Client: This antibody Fv covers a stretch of strands and loops on a PqqD family protein, along with a largely hydrophobic patch on the neighboring helices.

The target sequence is: MKQFIRNQDMEAVQLDSEWVILNTEAYTVTKINELGGCCWSLLENPCTIPSLIKSLQTDYHIEDELSFEDMESFLSELIKYGLIDYAN

The starting Fv is: VH: QVQLVQSGAEVKKPGSSVKVSCKASGGTLSNYVISWVRQAPGQGLEYLGYIVFINGFARYNQKFKGRVTITADKSTSTAYMELSSLRSEDTAVYYCARGGGIDTLDWGFDYWGQGTMVTVSS VL: DVVMTQSPLSLPVTLGQPASISCRSSQSNGSFNILAYLYWFQQRPGQSPRRLIYKVSNRDSGVPDRFSGSGSGTDFTLKISRVEAEDVGVYYCMQDHQNRFTFGQGTKLEIK

The two are predicted to dock like this:
Amino acid sequence: MKQFIRNQDMEAVQLDSEWVILNTEAYTVTKINELGGCCWSLLENPCTIPSLIKSLQTDYHIEDELSFEDMESFLSELIKYGLIDYAN
Amino acid sequence: QVQLVQSGAEVKKPGSSVKVSCKASGGTLSNYVISWVRQAPGQGLEYLGYIVFINGFARYNQKFKGRVTITADKSTSTAYMELSSLRSEDTAVYYCARGGGIDTLDWGFDYWGQGTMVTVSS
Amino acid sequence: DVVMTQSPLSLPVTLGQPASISCRSSQSNGSFNILAYLYWFQQRPGQSPRRLIYKVSNRDSGVPDRFSGSGSGTDFTLKISRVEAEDVGVYYCMQDHQNRFTFGQGTKLEIK
Repeated sequence: MKQFIRNQDMEAVQLDSEWVILNTEAYTVTKINELGGCCWSLLENPCTIPSLIKSLQTDYHIEDELSFEDMESFLSELIKYGLIDYAN
Repeated sequence: QVQLVQSGAEVKKPGSSVKVSCKASGGTLSNYVISWVRQAPGQGLEYLGYIVFINGFARYNQKFKGRVTITADKSTSTAYMELSSLRSEDTAVYYCARGGGIDTLDWGFDYWGQGTMVTVSS
Repeated sequence: DVVMTQSPLSLPVTLGQPASISCRSSQSNGSFNILAYLYWFQQRPGQSPRRLIYKVSNRDSGVPDRFSGSGSGTDFTLKISRVEAEDVGVYYCMQDHQNRFTFGQGTKLEIK
């Protein structure tokens, strides 16, 4: 199962319910919603999609049904913008 | 109050290049993003790219990659947009616009230049 | 590769009547989202564009309170509560997604 981890050289700030991630190398600003920010926090360590979903439900008490496909799409966008990468 | 003053109108032949300037008056651009937008006659607005003024980092709309170059001169508070390999469909008014400060969430274009008409004719 | 779709593209309005312009983003919605900010611009005949609304609903300084923006996700609206003669022009929405800016096609507002 593929693992994901956030890249180095990122600065992150939570403003109310939004997260702002600054890529200091590419000088880009990425704004993500609260639930995406929880994923970002968990990706300090290598995670699989199933482990991210479980951690959101247990550690953040998210009761919503979380789609594997939604997470996969979101992580793919974060890889596209250089914010995360495969951990191996 | 900041004003963005652009260089004058230009008439160009196909295959040539044009370089439009955008100078800040009444302020500085050092902590801002300068964006470029064009508008063909009777058409809508089309984004070209931006430059972070203080460090010269530029990003371009993929449609124009390879033909557009955006630069900045800090000593004169001036940004430049150069479009190469001109075609008749590049005939448009070219605008510069200031984004919000580089440390804000508001990069939308709050100040616009007066526009520079570029006509490409054979 | 976001497409912003405005509706209507032509909007004839009687003076003093309300006007409403919608803007839809082709960006998909999910539980995990990269956020995009939505802006509205007015371009009067022969002039440069002017920003009216930033970050969905915030009016710029000097913009009359008859202008209001609303919306979330992929659907956004600009409303003019009472159209005045000076409101003639073309209105554009613009989405800021990852410092990539995409304009809608424009809505031409005319009196009558």

HC and LC denote the binder's heavy and light chains, each numbered sequentially. How are mutants judged?

Consultant: Both the structures and the changes in binding come from computer predictions, with no laboratory measurement. Each mutant is compared with the working design, the best so far.

Client: HC Val52 rests on target Tyr27. LC Leu35 contacts target Glu18, Lys31, Ile32 and Asn33, pairing its backbone with that of Lys31. Do HC Val52→Leu and LC Leu35→Phe weaken the interaction?

Consultant: No, the predicted interaction is essentially unaffected, and the working design stays. Neither new residue holds a steady contact, but LC Gln98 and Asn99 gain hydrogen bonds to target Lys31, which may compensate.

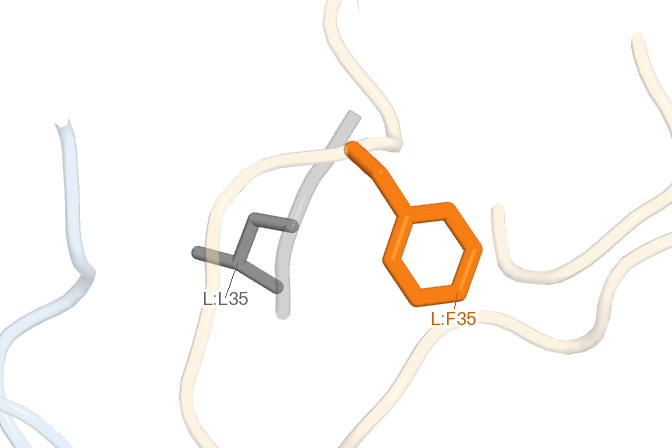
LC Leu35→Phe, with the old binder laid onto the new pose, shows the old side chain in gray and the new in orange; target residues, blue in close-ups, are too distant to appear. Here and below, any dashes link polar atoms that lie close in one sampled model; the discussion ignores those that don't recur across predictions.

Client: LC Ile34 lies among target Thr30, Ile32, Phe74, Glu77, Leu78 and Tyr81. True or false: LC Ile34→His strengthens binding.

Consultant: False; predicted binding gets weaker. No reliable pose emerges, but a polar imidazole probably suits these mostly hydrophobic neighbors poorly.

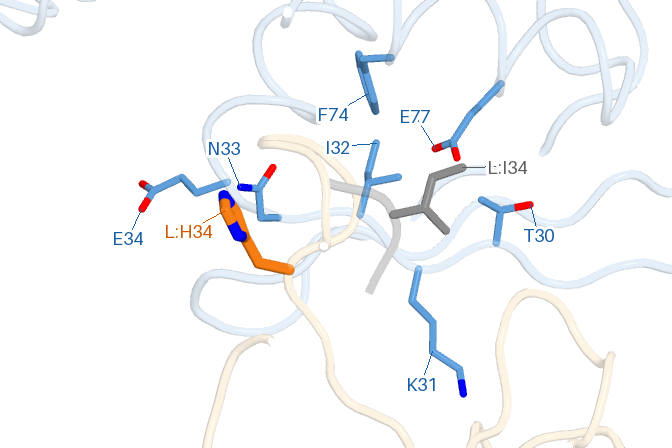
LC Ile34→His is overlaid on the earlier pose near target Thr30, Ile32, Phe74 and Glu77.

Client: LC Phe32 nestles against target Leu35, Cys39, Leu56, Asp70, Met71 and Phe74. What does LC Phe32→Tyr do to affinity?

Consultant: It lowers the predicted affinity and leaves the pose uncertain. The added hydroxyl may be hard to bury in this greasy pocket.

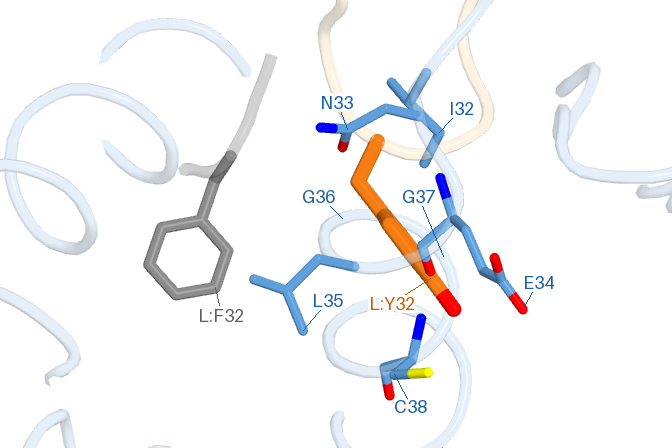
LC Phe32→Tyr is overlaid on the earlier pose near target Asn33, Leu35 and Gly36.

Client: LC His97 leans on target Tyr81, while LC Asn99 grazes target Tyr27, Thr28 and Val29. Which direction does binding move with LC His97→Trp and Asn99→Asp?

Consultant: Downward, in the prediction. Tryptophan's bulk or aspartate's charge could be responsible, but the two come together and there is no dependable pose to inspect.

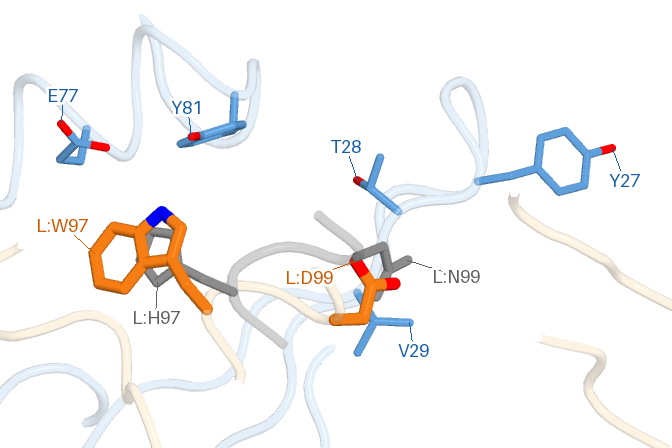
LC His97→Trp and Asn99→Asp appear with target Tyr27, Thr28, Val29 and Tyr81.

Client: LC Gln98 hydrogen-bonds to target Thr30 and touches Tyr81. Does LC Gln98→Leu, with LC Phe32→His in the pocket, make a better or a worse binder?

Consultant: A far worse one, as predicted, with no settled pose. Losing both a hydrogen-bonding amide and a hydrophobic ring is plausibly costly, though their shares are unknown.

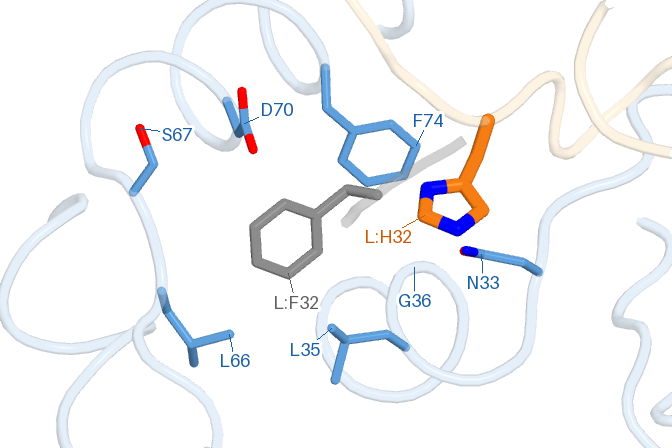
LC Phe32→His is superimposed on the earlier pose beside target Leu35, Asp70 and Phe74.

Client: LC Tyr37 hydrogen-bonds to target Glu18 and lies against Lys31. Identify the impact of LC Tyr37→Asn together with the pocket replacement LC Phe32→Arg.

Consultant: Computed binding strength decreases sharply, and the placement is unreliable. Arginine would bring charge into a nonpolar pocket, and the shorter asparagine may fall short of target Glu18.

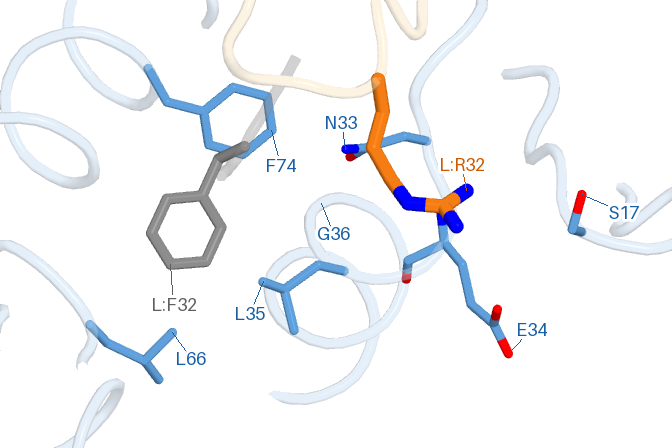
LC Phe32→Arg is superimposed on the earlier pose beside target Leu35, Leu66 and Phe74.

Client: Does LC Phe32→Met, in that same pocket, weaken the interaction?

Consultant: Yes, it weakens the modelled interaction, and no clear pose results. Methionine is hydrophobic but flexible, so the pocket probably favors phenylalanine's flat, rigid shape too.

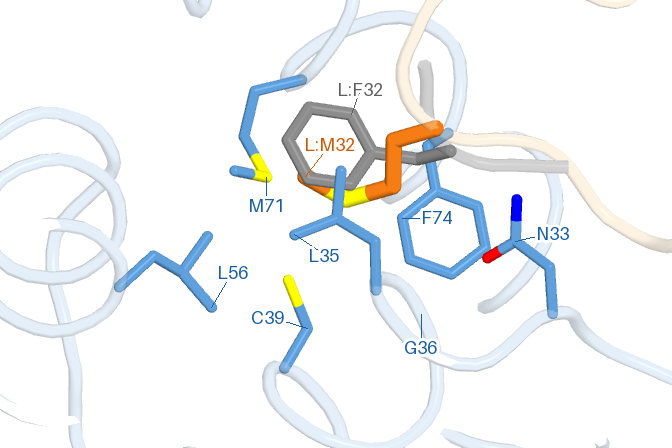
LC Phe32→Met appears with target Leu35, Cys39, Leu56, Met71 and Phe74.

Client: LC Asn33 makes backbone hydrogen bonds with the target's own Asn33. True or false: LC Asn33→Arg strengthens binding.

Consultant: True, predicted binding improves, and this mutant becomes the working design. Arginine keeps the same backbone bonds and adds no steady contact, so the contacts don't explain the gain.

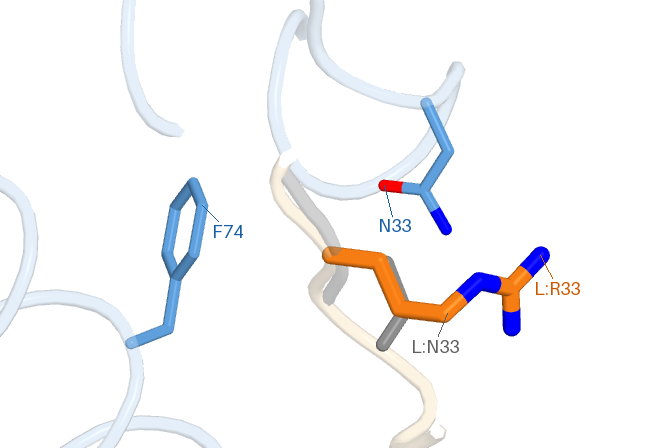
LC Asn33→Arg appears with target Asn33 and Phe74.

Client: HC Phe57 now only brushes target Ala26, as LC Gly30 does target Asp70. What do HC Phe57→Asn and LC Gly30→Leu do to affinity?

Consultant: They lower the expected affinity greatly, leaving no trustworthy pose. Such slight contacts hardly account for that; perhaps the glycine or the aromatic ring supports the shape of its loop.

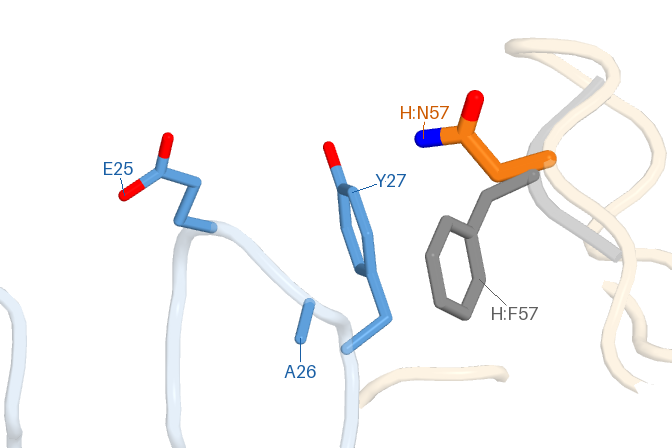
HC Phe57→Asn is laid onto the earlier pose near target Glu25, Ala26 and Tyr27.

Client: LC Arg33 holds target Asn33 through backbone bonds. Which direction does binding move with LC Arg33→Leu?

Consultant: Downward, as modelled. Leucine keeps the backbone pairing and touches target Leu35, Gly36 and Phe74, but LC Phe32 loses target Cys39 and Leu56. The new packing may come at the price of unseating that neighboring ring.

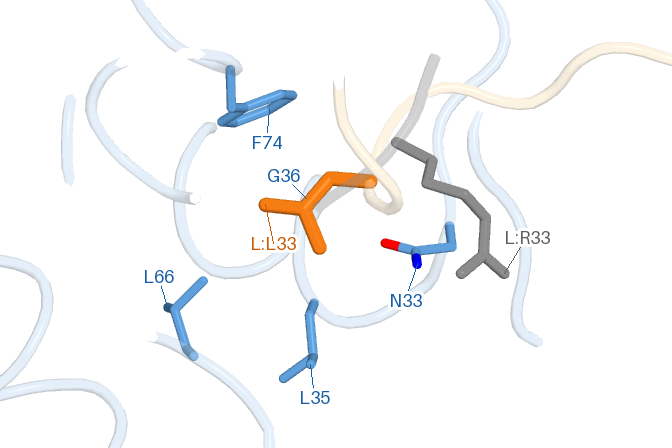
LC Arg33→Leu is shown with target Asn33, Leu35, Gly36 and Phe74.

Client: At that same backbone-bonded position, does LC Arg33→Ile give a better or a worse binder?

Consultant: A much worse predicted binder, with an unresolved pose. Both hydrophobic replacements trail arginine, suggesting a preference for polarity, and isoleucine's branching next to the backbone may also disturb the pairing.

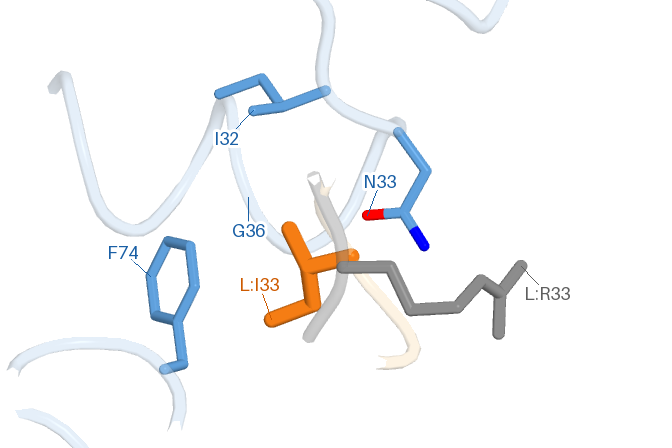
LC Arg33→Ile is shown with target Ile32, Asn33, Gly36 and Phe74.

Client: HC Trp107 sits against target Tyr27 and Val29. Identify the impact of HC Trp107→Phe.

Consultant: Predicted binding strength increases, and the replacement is kept. Phenylalanine makes no steady contact itself, but HC Val33 gains target Tyr27, while HC Tyr50 and Val52 reach target Ala26. Meanwhile HC Leu105 loses its packing and LC Asp96 its salt bridge to target Lys31. The smaller ring may let the heavy chain settle differently.

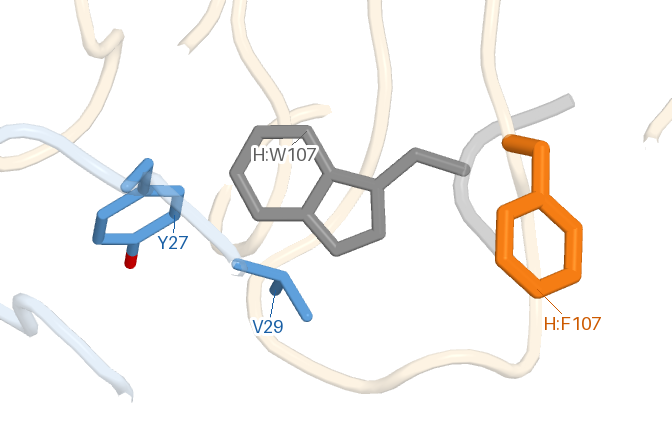
HC Trp107→Phe appears with target Tyr27 and Val29.

Client: LC Tyr37 now rests on target Lys31. LC Asn99 hydrogen-bonds to the backbone of target Tyr27 and touches Thr28. Do LC Tyr37→Glu and Asn99→Ala weaken the interaction?

Consultant: No, the computed interaction tightens, and both enter the working design. Glutamate forms a salt bridge with target Lys31, alanine only skims target Thr28, and LC Gln98 loses its hold on that threonine. Either the charge pair or the smaller side chain at LC 99 could be helping.

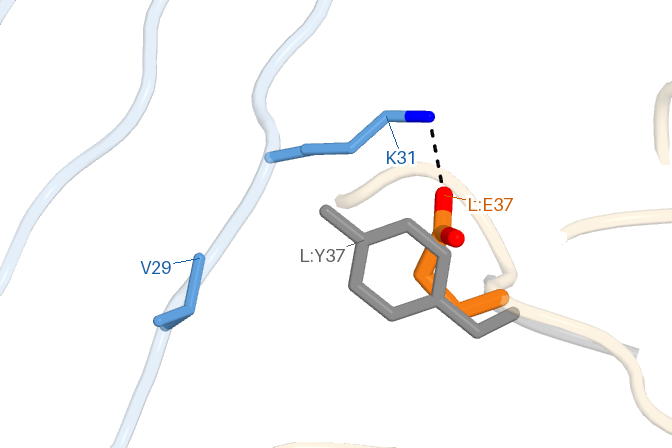
LC Tyr37→Glu appears with target Val29 and Lys31.

Client: HC Asn31 scarcely reaches target Tyr27. True or false: HC Asn31→Trp strengthens binding.

Consultant: False; predicted binding is essentially unchanged, so asparagine stays. Tryptophan also just grazes that tyrosine, suggesting the position is too peripheral for bulk to help.

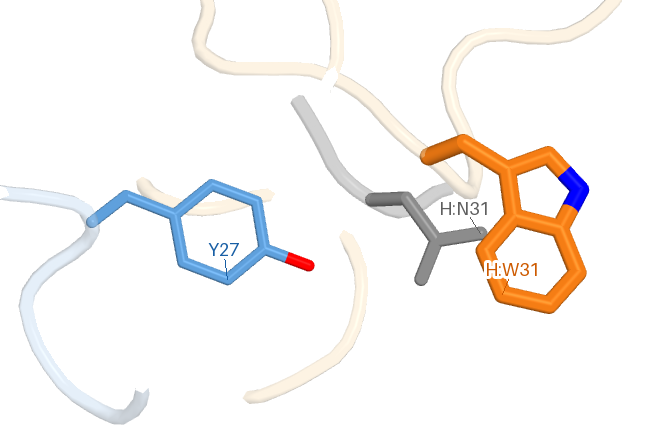
HC Asn31→Trp is shown beside target Tyr27.

Client: HC Tyr50 hydrogen-bonds to the backbone of target Ala26. What does HC Tyr50→Ile do to affinity?

Consultant: Nothing meaningful; modelled affinity holds steady, and tyrosine stays. Isoleucine has no lasting contact, but HC Arg59 now bonds to that same backbone, possibly covering the loss.

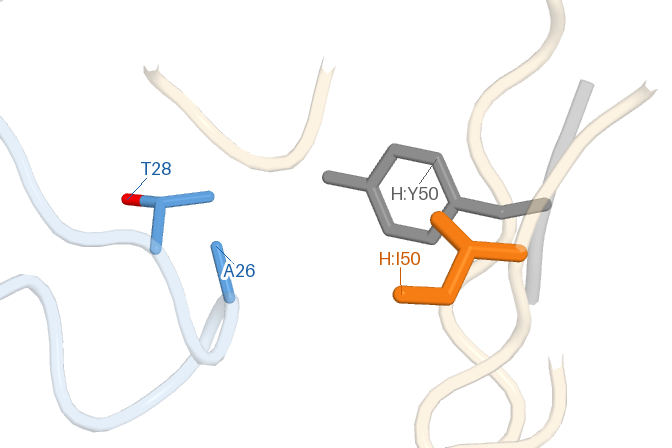
HC Tyr50→Ile is shown with target Ala26 and Thr28.

Client: HC Val52 contacts target Ala26 and Tyr27, and LC Ser31 makes a backbone hydrogen bond to target Asn33. Which direction does binding move with HC Val52→Tyr and LC Ser31→Ala?

Consultant: Downward, by prediction. Alanine keeps the bond and tyrosine still touches target Tyr27, but not Ala26. HC Val33 loses target Tyr27, and HC Asn55 trades its bond to target Glu25 for contact with Tyr27. Crowding by the new tyrosine is plausible, though alanine may contribute.

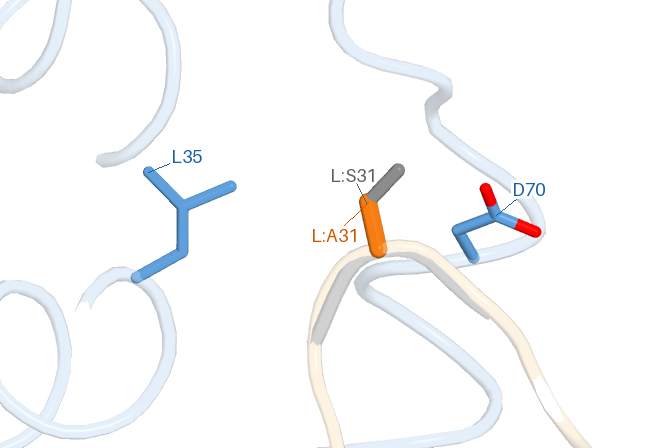
LC Ser31→Ala appears with target Leu35 and Asp70.

Client: LC Glu37 has its salt bridge to target Lys31, and LC His97 touches target Tyr81. Do LC Glu37→Tyr and His97→Ile make a better or a worse binder?

Consultant: A better one, as predicted, and both are carried forward. The restored tyrosine lies against target Val29 and Lys31, and isoleucine against Tyr81. LC Ser28 also gains hydrogen bonds to target Glu77. The salt bridge appears dispensable, and a nonpolar partner may suit Tyr81, but neither replacement is tested alone.

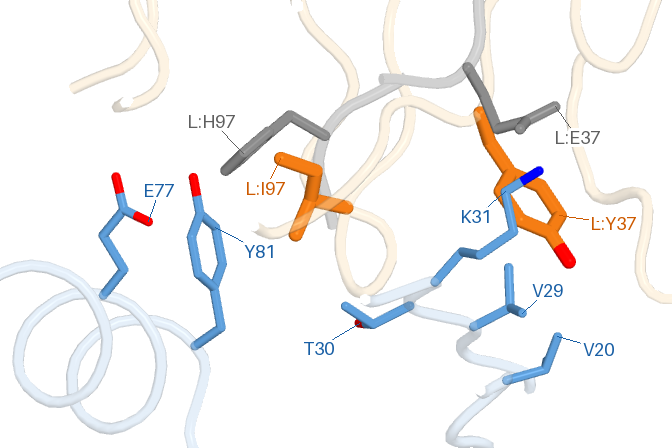
LC Glu37→Tyr and His97→Ile appear with target Val29, Lys31, Glu77 and Tyr81.

Client: LC Ser31 still has its backbone bond to target Asn33. Identify the impact of LC Ser31→Ile.

Consultant: Expected binding strength is essentially unaffected, so serine stays. Isoleucine keeps the bond and adds contact with target Leu35 and Asp64, which suggests the backbone matters more here than extra packing.

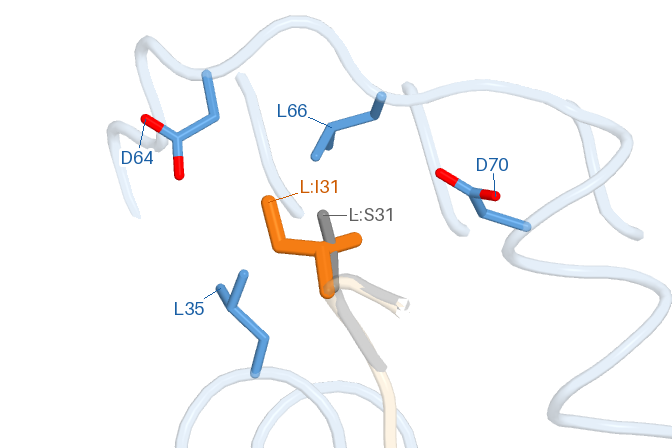
LC Ser31→Ile appears with target Leu35, Asp64, Leu66 and Asp70.

Client: Which design is best overall?

Consultant: The one carrying HC Trp107→Phe with LC Asn33→Arg, His97→Ile and Asn99→Ala. It is predicted to bind far better than the start, with a confidently modelled interface.

Its sequence is: VH: QVQLVQSGAEVKKPGSSVKVSCKASGGTLSNYVISWVRQAPGQGLEYLGYIVFINGFARYNQKFKGRVTITADKSTSTAYMELSSLRSEDTAVYYCARGGGIDTLDFGFDYWGQGTMVTVSS VL: DVVMTQSPLSLPVTLGQPASISCRSSQSNGSFRILAYLYWFQQRPGQSPRRLIYKVSNRDSGVPDRFSGSGSGTDFTLKISRVEAEDVGVYYCMQDIQARFTFGQGTKLEIK

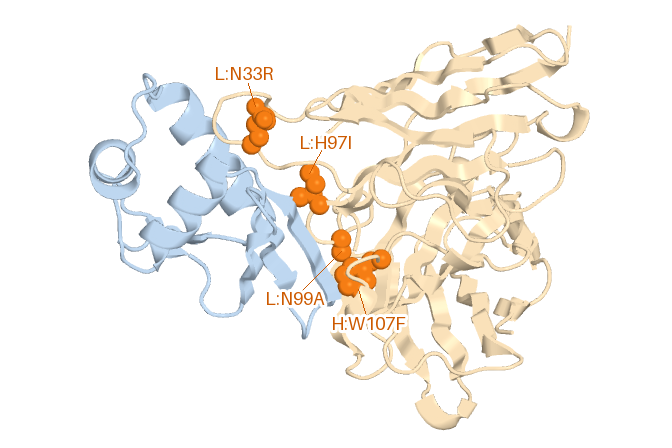
The final complex shows the target in pale blue and the binder in pale orange, with side chains that differ from the start as orange spheres.

Client: What does this target want from a binder?

Consultant: The predictions favor a hydrophobic anchor in the first light-chain binding loop: LC Phe32 in the pocket lined by target Leu35, Cys39, Leu56, Met71 and Phe74, and LC Ile34 against target Thr30, Leu78 and Tyr81. Around these, LC 31, 33 and 35 make backbone hydrogen bonds with target Lys31 and Asn33, and arginine fares best of the residues tried at LC 33.

The favored design also puts LC Tyr37 on target Val29 and Lys31, LC Ile97 on target Tyr81, and a hydrogen-bonding LC Gln98 at target Thr28 and Thr30, next to a small LC Ala99. Evidence for these comes from paired replacements. The heavy chain surrounds target Ala26 and Tyr27 with mostly hydrophobic side chains, and phenylalanine is preferred to tryptophan at HC 107.

The predictions argue against replacing LC Phe32, even conservatively, against histidine at LC 34, and against branched hydrophobic residues at LC 33. They also counsel caution with added packing that pulls the anchoring ring from its pocket.